# Substitutions in a minibinder against a putative DNA-binding protein from Bacteroidota

The starting design was a helical minibinder of 68 residues that laid its first and third helices against a largely helical face of its target, a putative DNA-binding protein from Bacteroidota. All the structures and binding effects described here were computed, and none was measured.

Target sequence: MSQKVIHRIVRLDFLIRTKSTGTPKQLAKKLAISERTLYIYIAFLKQLGAVIRYCRSRNCYYYEEEGYFICGFVKSGVS

Starting binder sequence: SERRRFAEMMAVLMRVAREAVRRARENGLSKREAIALIRREVPGPGGDVAVEMFEDLWEDDEAEAAND

Folding the sequences together gives this model.
């Protein structure tokens, strides 16, 4: 089934969690989306309660708080 | 939990997108008209996500129509 949007948002969550996004332009390229679509996905995650910030020195998005409110990616080892 | 909340929201948005495809087929709506329906029903970032889902479904639908 064509679930590209879900896969992109799940992957976005993973990249933010691991601080591996790069700049907004680089991240959009990694996800094969426009920068506009990326900002929509970021806004959507924030609407669901995520606190997302950008680190200028590392050039990456990251979650401000340890736990995440959005769980498209929870390791099976967490009971 | 957060995983359950996300999954529930994604399922709702996918349902909205599928409904828009079905209504467009049944009523002869253009792609643009169907997108407008989605945004009217789901304002804000969630509606824009549903539009992305709709576009993926619409692309698949056009590919199937071209084959058969």
């Amino acid at each position: 089934m064509s679930q590209k949007v879900i896969h992109r948002i799940v992957r976005l969550d993973f990249l933010i969690r691991t601080k591996s996004t790069g700049t907004p332009k680089q991240l959009a390229k990694k996800l094969a989306i426009s920068e506009r679509t990326l900002y929509i996905y970021i806004a959507f995650l924030k609407q669901l309660g995520a606190v997302i910030r950008y680190c200028r020195s590392r050039n990456c998005y990251y979650y401000e708080e340890e736990g995440y409110f959005i769980c498209g990616f929870v390791k099976s080892g967490v009971s | 939990s957060e995983r359950r909340r996300f999954a529930e929201m994604m399922a709702v948005l996918m349902r909205v997108a599928r409904e828009a495809v079905r209504r467009a087929r049944e009523n002869g709506l253009s792609k643009r008209e169907a997108i407008a329906l989605i945004r009217r029903e789901v304002p804000g970032p969630g509606g824009d996500v549903a539009v992305e889902m709709f576009e993926d479904l619409w692309e698949d639908d056009e590919a199937e129509a071209a084959n058969d």

From helix 1, the binder's F6, M9, M10, L13 and M14 covered a hydrophobic patch formed by target I6, I9, V10, F44 and L48. From helix 3, P45 and V49 closed around target F44, while M53 met target V5 and I6. Nearby, the binder's D48 lay against target I40, and its E52 hydrogen-bonded to target T37. Below, residues belong to the binder unless marked as the target's.

1. One would expect the F6M candidate to bind the target far more tightly than the starting design. The phenylalanine on helix 1 had contacted target I9, V10 and L48; methionine kept these and also reached target D13 and L45. Its flexible chain probably followed the shape of this pocket better than the rigid ring. F6M was carried forward.

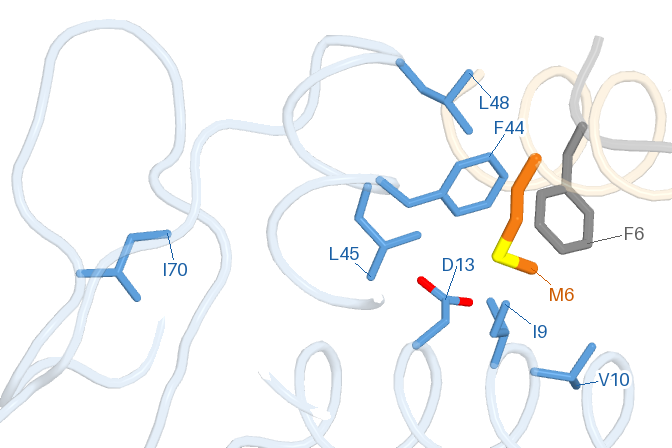
F6M among target I9, V10, D13, L45 and L48, with the old side chain gray, the new one orange and target residues blue. Only one of the repeated predictions is pictured each time, with dashes for its possible hydrogen bonds; the text counts only contacts that most of the models share.

2. Once E2R/G46K/D60E was made, the binder was predicted to grip much more tightly than the best design so far. Position 2 exchanged its contact with target A50 for one with target Y63 and a salt bridge to target E65. On helix 3, K46 kept the backbone hydrogen bond to target Q47 and added packing against target F44 and Q47. E60 rested on target S2, although the hydrogen bonds from positions 60 and 5 to the target backbone were lost. The credit cannot be divided among the three substitutions, and all were kept.

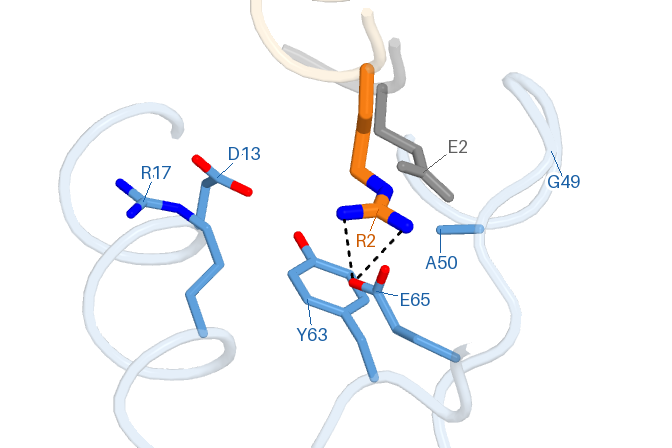
E2R with target A50, Y63 and E65.

3. With R5E in the binder, predicted affinity held. Arginine and glutamate alike only grazed target L48, so charge seemed to matter little at this edge of helix 1. R5 stayed.

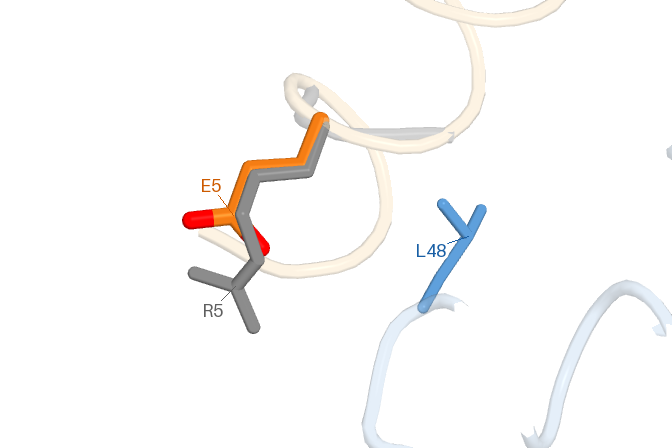
R5E beside target L48.

4. The R2G/P45K/K46R candidate was predicted to bind far less readily and was dropped. It could not be placed reliably on the target, so its contacts are unknown. Glycine removed the side chain that had engaged target Y63 and E65, and the other substitutions replaced residues seated on target F44 and Q47. Any of these changes could have been responsible.

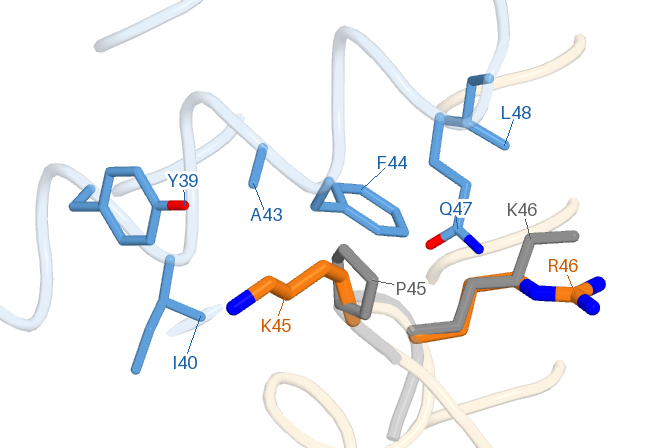
P45K and K46R with target A43, F44 and Q47.

5. One would expect M14I to bind about as tightly as the best design so far. This helix 1 position traded target I6 for target Q3, apparently an even exchange at the margin of the patch. Methionine was retained.

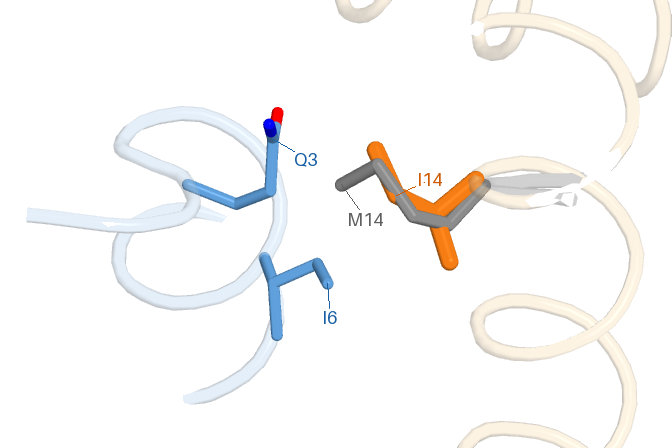
M14I with target Q3 and I6.

6. After P43Q/D48L/M53Y, the modelled grip was far looser. Loop residue 43 still only brushed target Q47, L48 still met target I40, and Y53 added target S2 to its neighbours, target V5 and I6. Elsewhere M14 lost target I6, but new contacts appeared, including a salt bridge from R3 to target D13. The contacts do not explain so large a loss, though the bulkier tyrosine may have fitted poorly. The candidate was discarded.

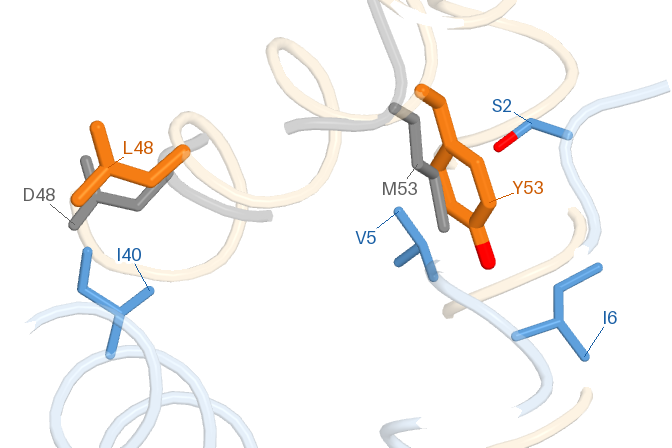
M53Y and D48L with target S2, V5, I6 and I40.

7. When L13N/D48N/E52R went in, computed affinity fell sharply. L13 had rested on target F44, whereas asparagine only skimmed target L48 and G49, and neither N48 nor R52 found a lasting partner. The whole binder shifted, separating R2 from target E65 and M6 from target I9 and V10. A polar residue in the hydrophobic patch is a plausible cause, but it was not tested alone. None of the three was kept.

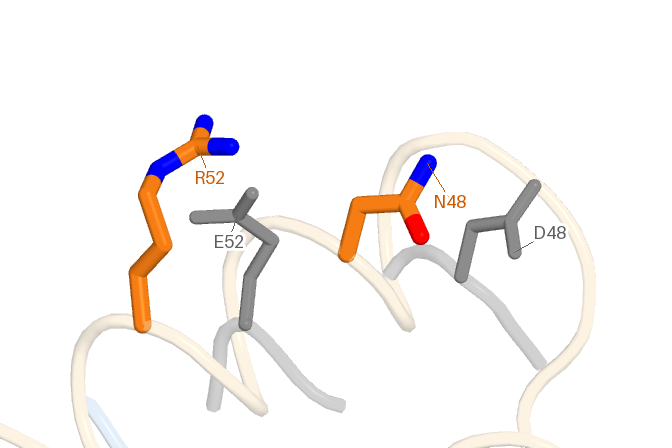
E52R and D48N, with the old binder laid onto the new pose and no target residue near enough to draw.

8. Carrying R3W/M53N/E60Q, the binder was expected to bind much less readily, and it was set aside. No dependable arrangement of the complex emerged. Previously R3 had lain against target R17 despite their like charges, M53 against target V5 and I6, and E60 against target S2. Asparagine would be a poor cover for those aliphatic side chains, although either other substitution may have contributed.

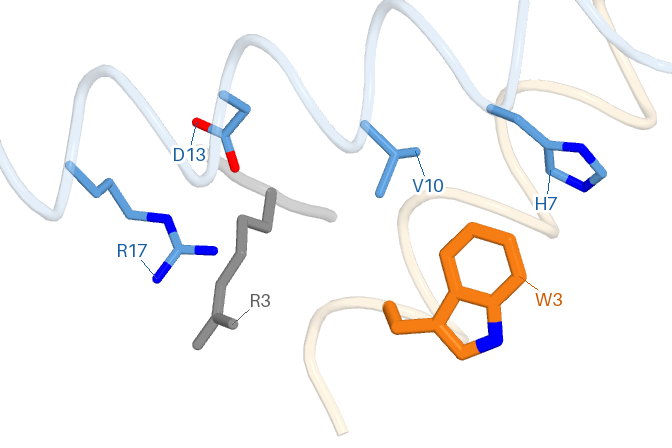
R3W, laid onto the earlier design's pose, with target H7, V10, D13 and R17.

9. One would expect D48E/E52L to bind more tightly than the best design so far. E48 preserved the contact with target I40. E52 had by now only a glancing relationship with target V5, T37, I40 and Y41, whereas leucine settled against target Y41. A nonpolar side chain may suit that ring, and the longer acid may sit better on target I40, but their effects were not separated. Both helix 3 substitutions were carried forward.

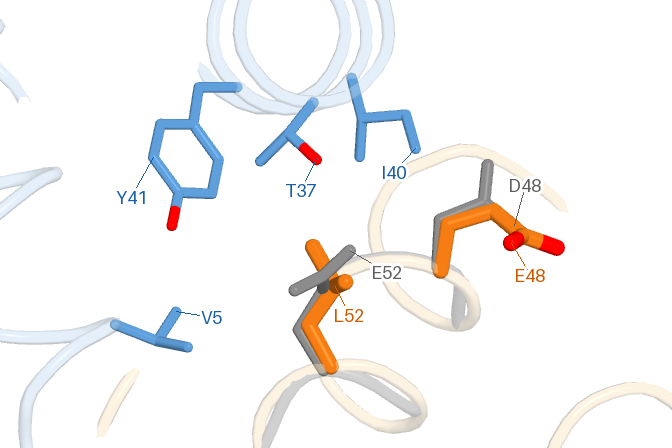
E52L and D48E with target V5, T37, I40 and Y41.

10. Once L13E/L52I/E60D was made, the predicted grip loosened greatly, and the binder's position became uncertain. The old residues had contacted target F44, Y41 and S2, respectively. Glutamate at 13 was the most drastic change, since burying a charge beside a phenyl ring is costly, but blaming it remains an inference. The candidate went no further.

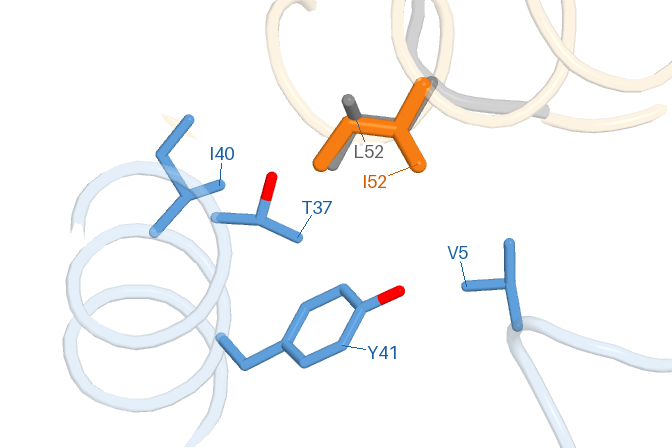
L52I with target V5, T37, I40 and Y41.

11. With L52G, modelled affinity stayed about level. Glycine gave up target Y41 and scarcely reached target V5, but V49 took up contact with that tyrosine. M14 and D56 also gained target Q3, R39 lost its unfavorable approach to target R36, and E60 lost a hydrogen bond to the backbone of target S2. These adjustments may have compensated; in any case, the leucine appeared dispensable. With no gain from removing it, L52 stayed.

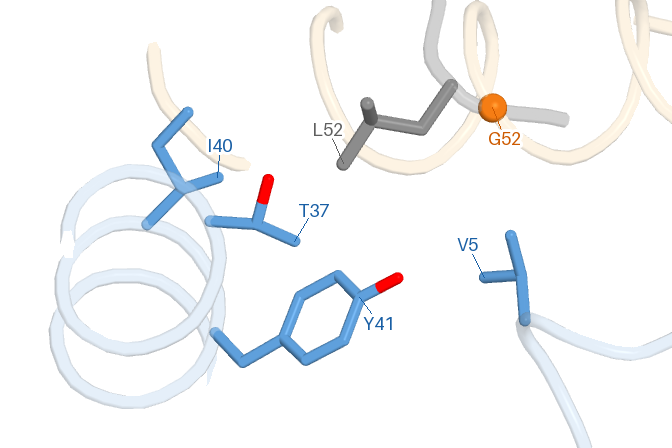
L52G beside target V5, T37, I40 and Y41.

12. The R2Y/V49T candidate was predicted to bind less readily and was not kept. Y2 retained target Y63 and added target A50. V49, however, had sat firmly on target I9 and F44, and threonine made only faint contact there. M6 also exchanged target V10 for target L48, and R3 gained a salt bridge to target D13. Threonine is about the size of valine, so its hydroxyl may have been the liability in this oily site, though R2Y cannot be excluded.

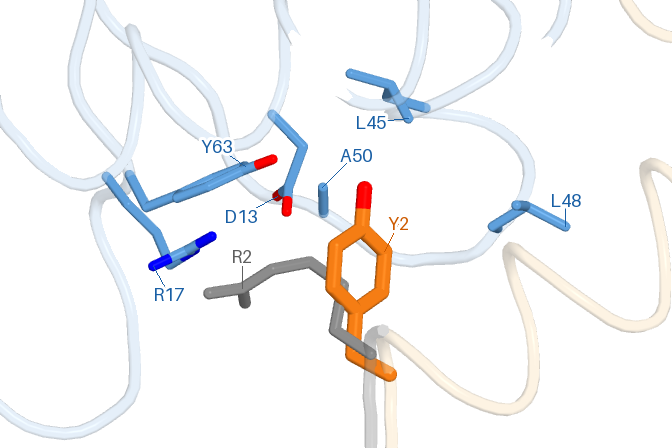
R2Y with target L48, A50 and Y63.

13. One would expect M9F/L52Y to bind more weakly than the best design so far. F9 contacted target F44 and L48 just as methionine had. Y52 kept target Y41, spread onto target T37 and I40, and hydrogen-bonded to that threonine. These richer contacts do not account for the decline, although a rigid ring at 9 may have fitted less comfortably. Both substitutions were dropped.

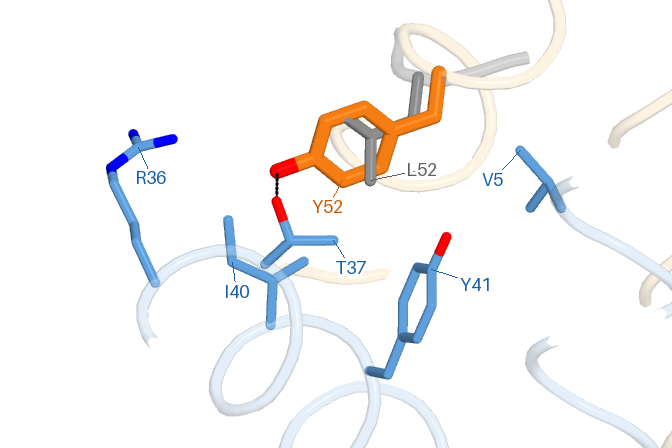
L52Y with target T37, I40 and Y41.

14. After R2M/M6K/M10F, the binder was predicted to hold on far more loosely. K6 formed a salt bridge with target D13, but it approached the positive target R17 and exchanged methionine's contacts with target I9, V10 and L45 for target L48. M2 left target Y63 for target L48 and A50, while F10 stayed on target I6, I9 and F44. R3, M14 and E60 also lost contacts. The ion pair probably could not repay the lost hydrophobic packing, though three substitutions were involved. None was retained.

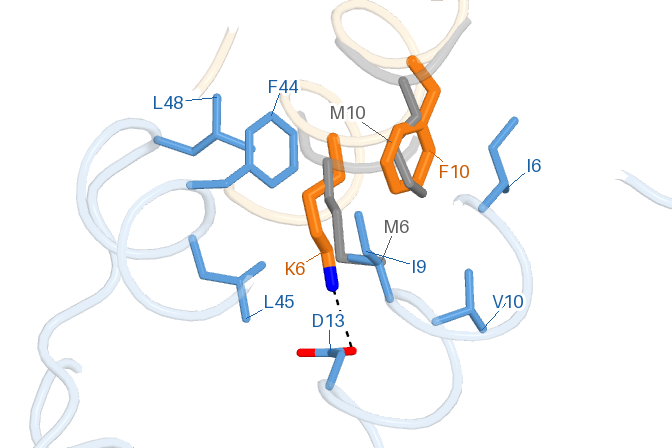
M6K and M10F with target I6, I9, V10, D13, F44 and L48.

15. When R3K was introduced, predicted affinity was essentially unchanged. Lysine no longer leaned on target R17 but still placed a positive charge near it, so any repulsion presumably persisted. R3 remained.

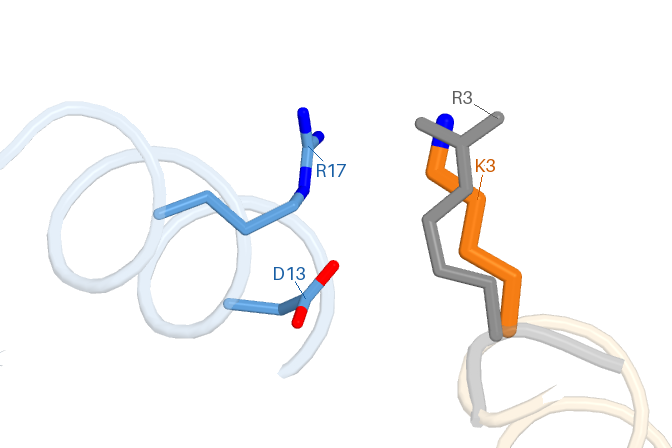
R3K with target D13 and R17.

16. Bearing M14N, the binder was expected to bind much as before. Asparagine kept the contact with target I6, suggesting that this end of the patch tolerated a polar residue. The substitution was not adopted.

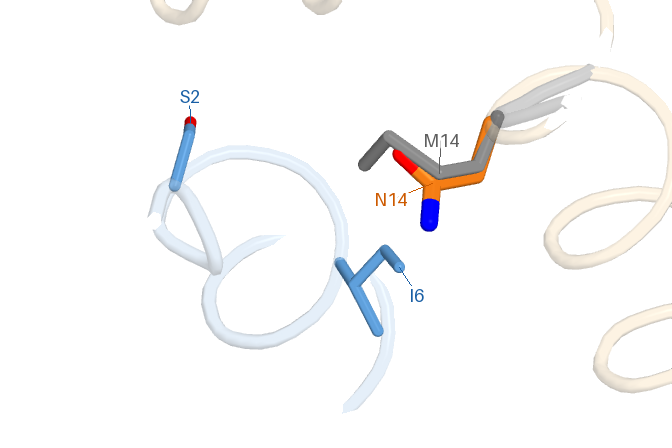
M14N with target S2 and I6.

17. One would expect M6Y/R18Q to bind about as tightly as the best design so far. Tyrosine kept target D13 and L45 and gained target L48, while leaving target I9 and V10. Q18 lost a marginal contact with target M1, and R3 came off target R17. Given the earlier gap between phenylalanine and methionine, the hydroxyl near target D13 may have helped this ring, though no hydrogen bond was seen and R18Q was also present. Neither substitution was kept.

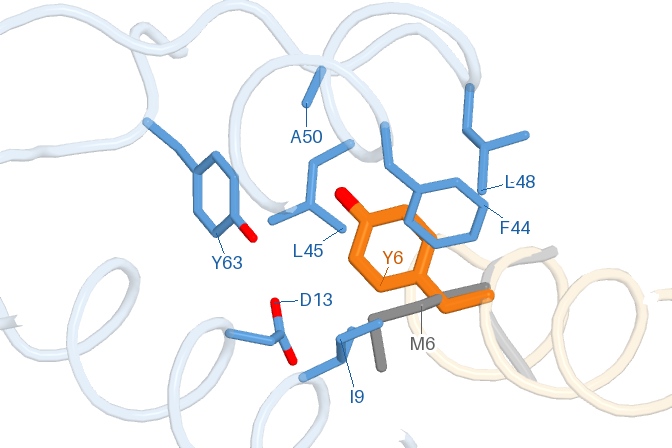
M6Y with target I9, D13, L45 and L48.

18. Once R2N/M9Y/E60S was made, the computed grip weakened. The shorter N2 and S60 lost hold of target Y63 and S2, respectively, while Y9 remained on target F44 and L48. Releasing both ends of the interface could explain this, as could another ring at position 9. The candidate was rejected.

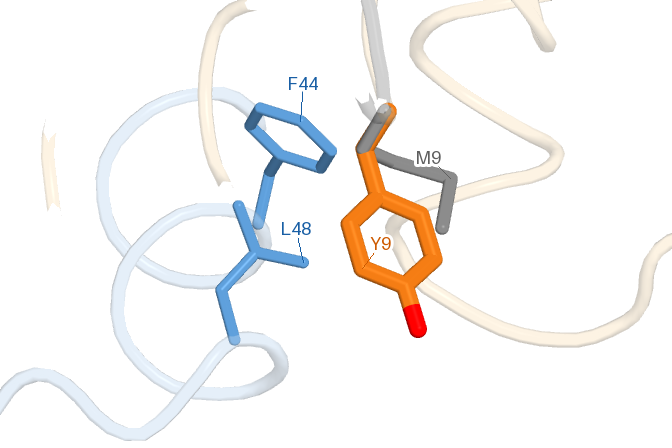
M9Y with target F44 and L48.

19. When R5E was tried again, now alongside E48 and L52, predicted affinity held. Here arginine had been hydrogen-bonded to the backbone of target L48, a residue that glutamate merely brushed. R2 also lost target Y63, while M6 gained target L48. The hydrogen bond seemed either minor or easily offset, and R5 stayed.

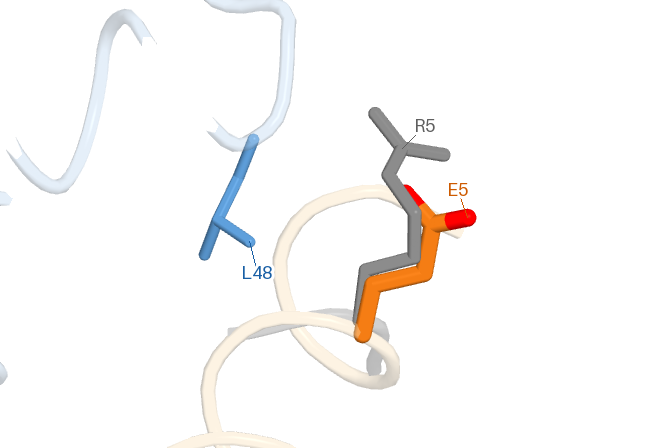
R5E next to target L48.

The best design overall was candidate 9, which carried E2R/F6M/G46K/D48E/E52L/D60E. It was predicted to bind far more tightly than the starting design, and its interface was modelled with confidence.

Final binder sequence: SRRRRMAEMMAVLMRVAREAVRRARENGLSKREAIALIRREVPGPKGEVAVLMFEDLWEEDEAEAAND

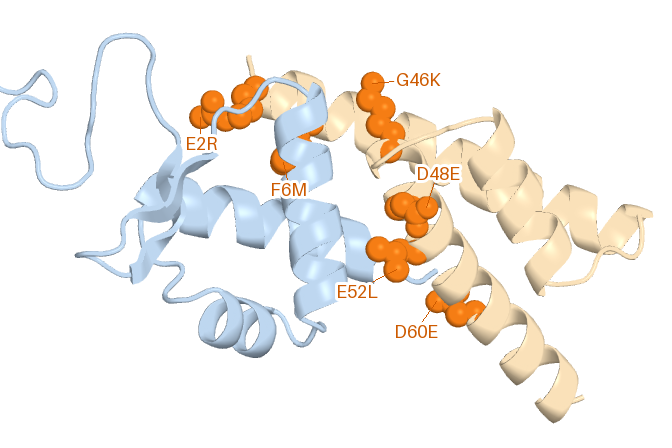
The final complex, with the target pale blue, the binder pale orange and the side chains that differ from the start as orange spheres.

For this target, the predictions favor a binder that covers the hydrophobic face around target I6, I9, V10, F44 and L48 with nonpolar, mostly nonaromatic side chains. The clearest case is methionine at binder position 6, the only substitution that improved predicted binding by itself, although tyrosine was tolerated there together with R18Q. M9, M10 and L13 on helix 1, and P45, V49 and M53 on helix 3, complete that core. Around it, the predictions favor the long charged side chains of R2, K46 and E60 as a group, and E48 with L52 as a pair. There is more latitude at positions 5 and 14, position 3 accepts lysine, and position 52 accepts even glycine.

The predictions argue against polar or charged residues at 13, 49 and 53, lysine at 6 or 45, and aromatic rings at 9 or 53, with the caution that each of these was tried only in combination. They favor preserving the close hydrophobic fit over adding a salt bridge or hydrogen bond, since several candidates gained such a bond and still lost predicted affinity.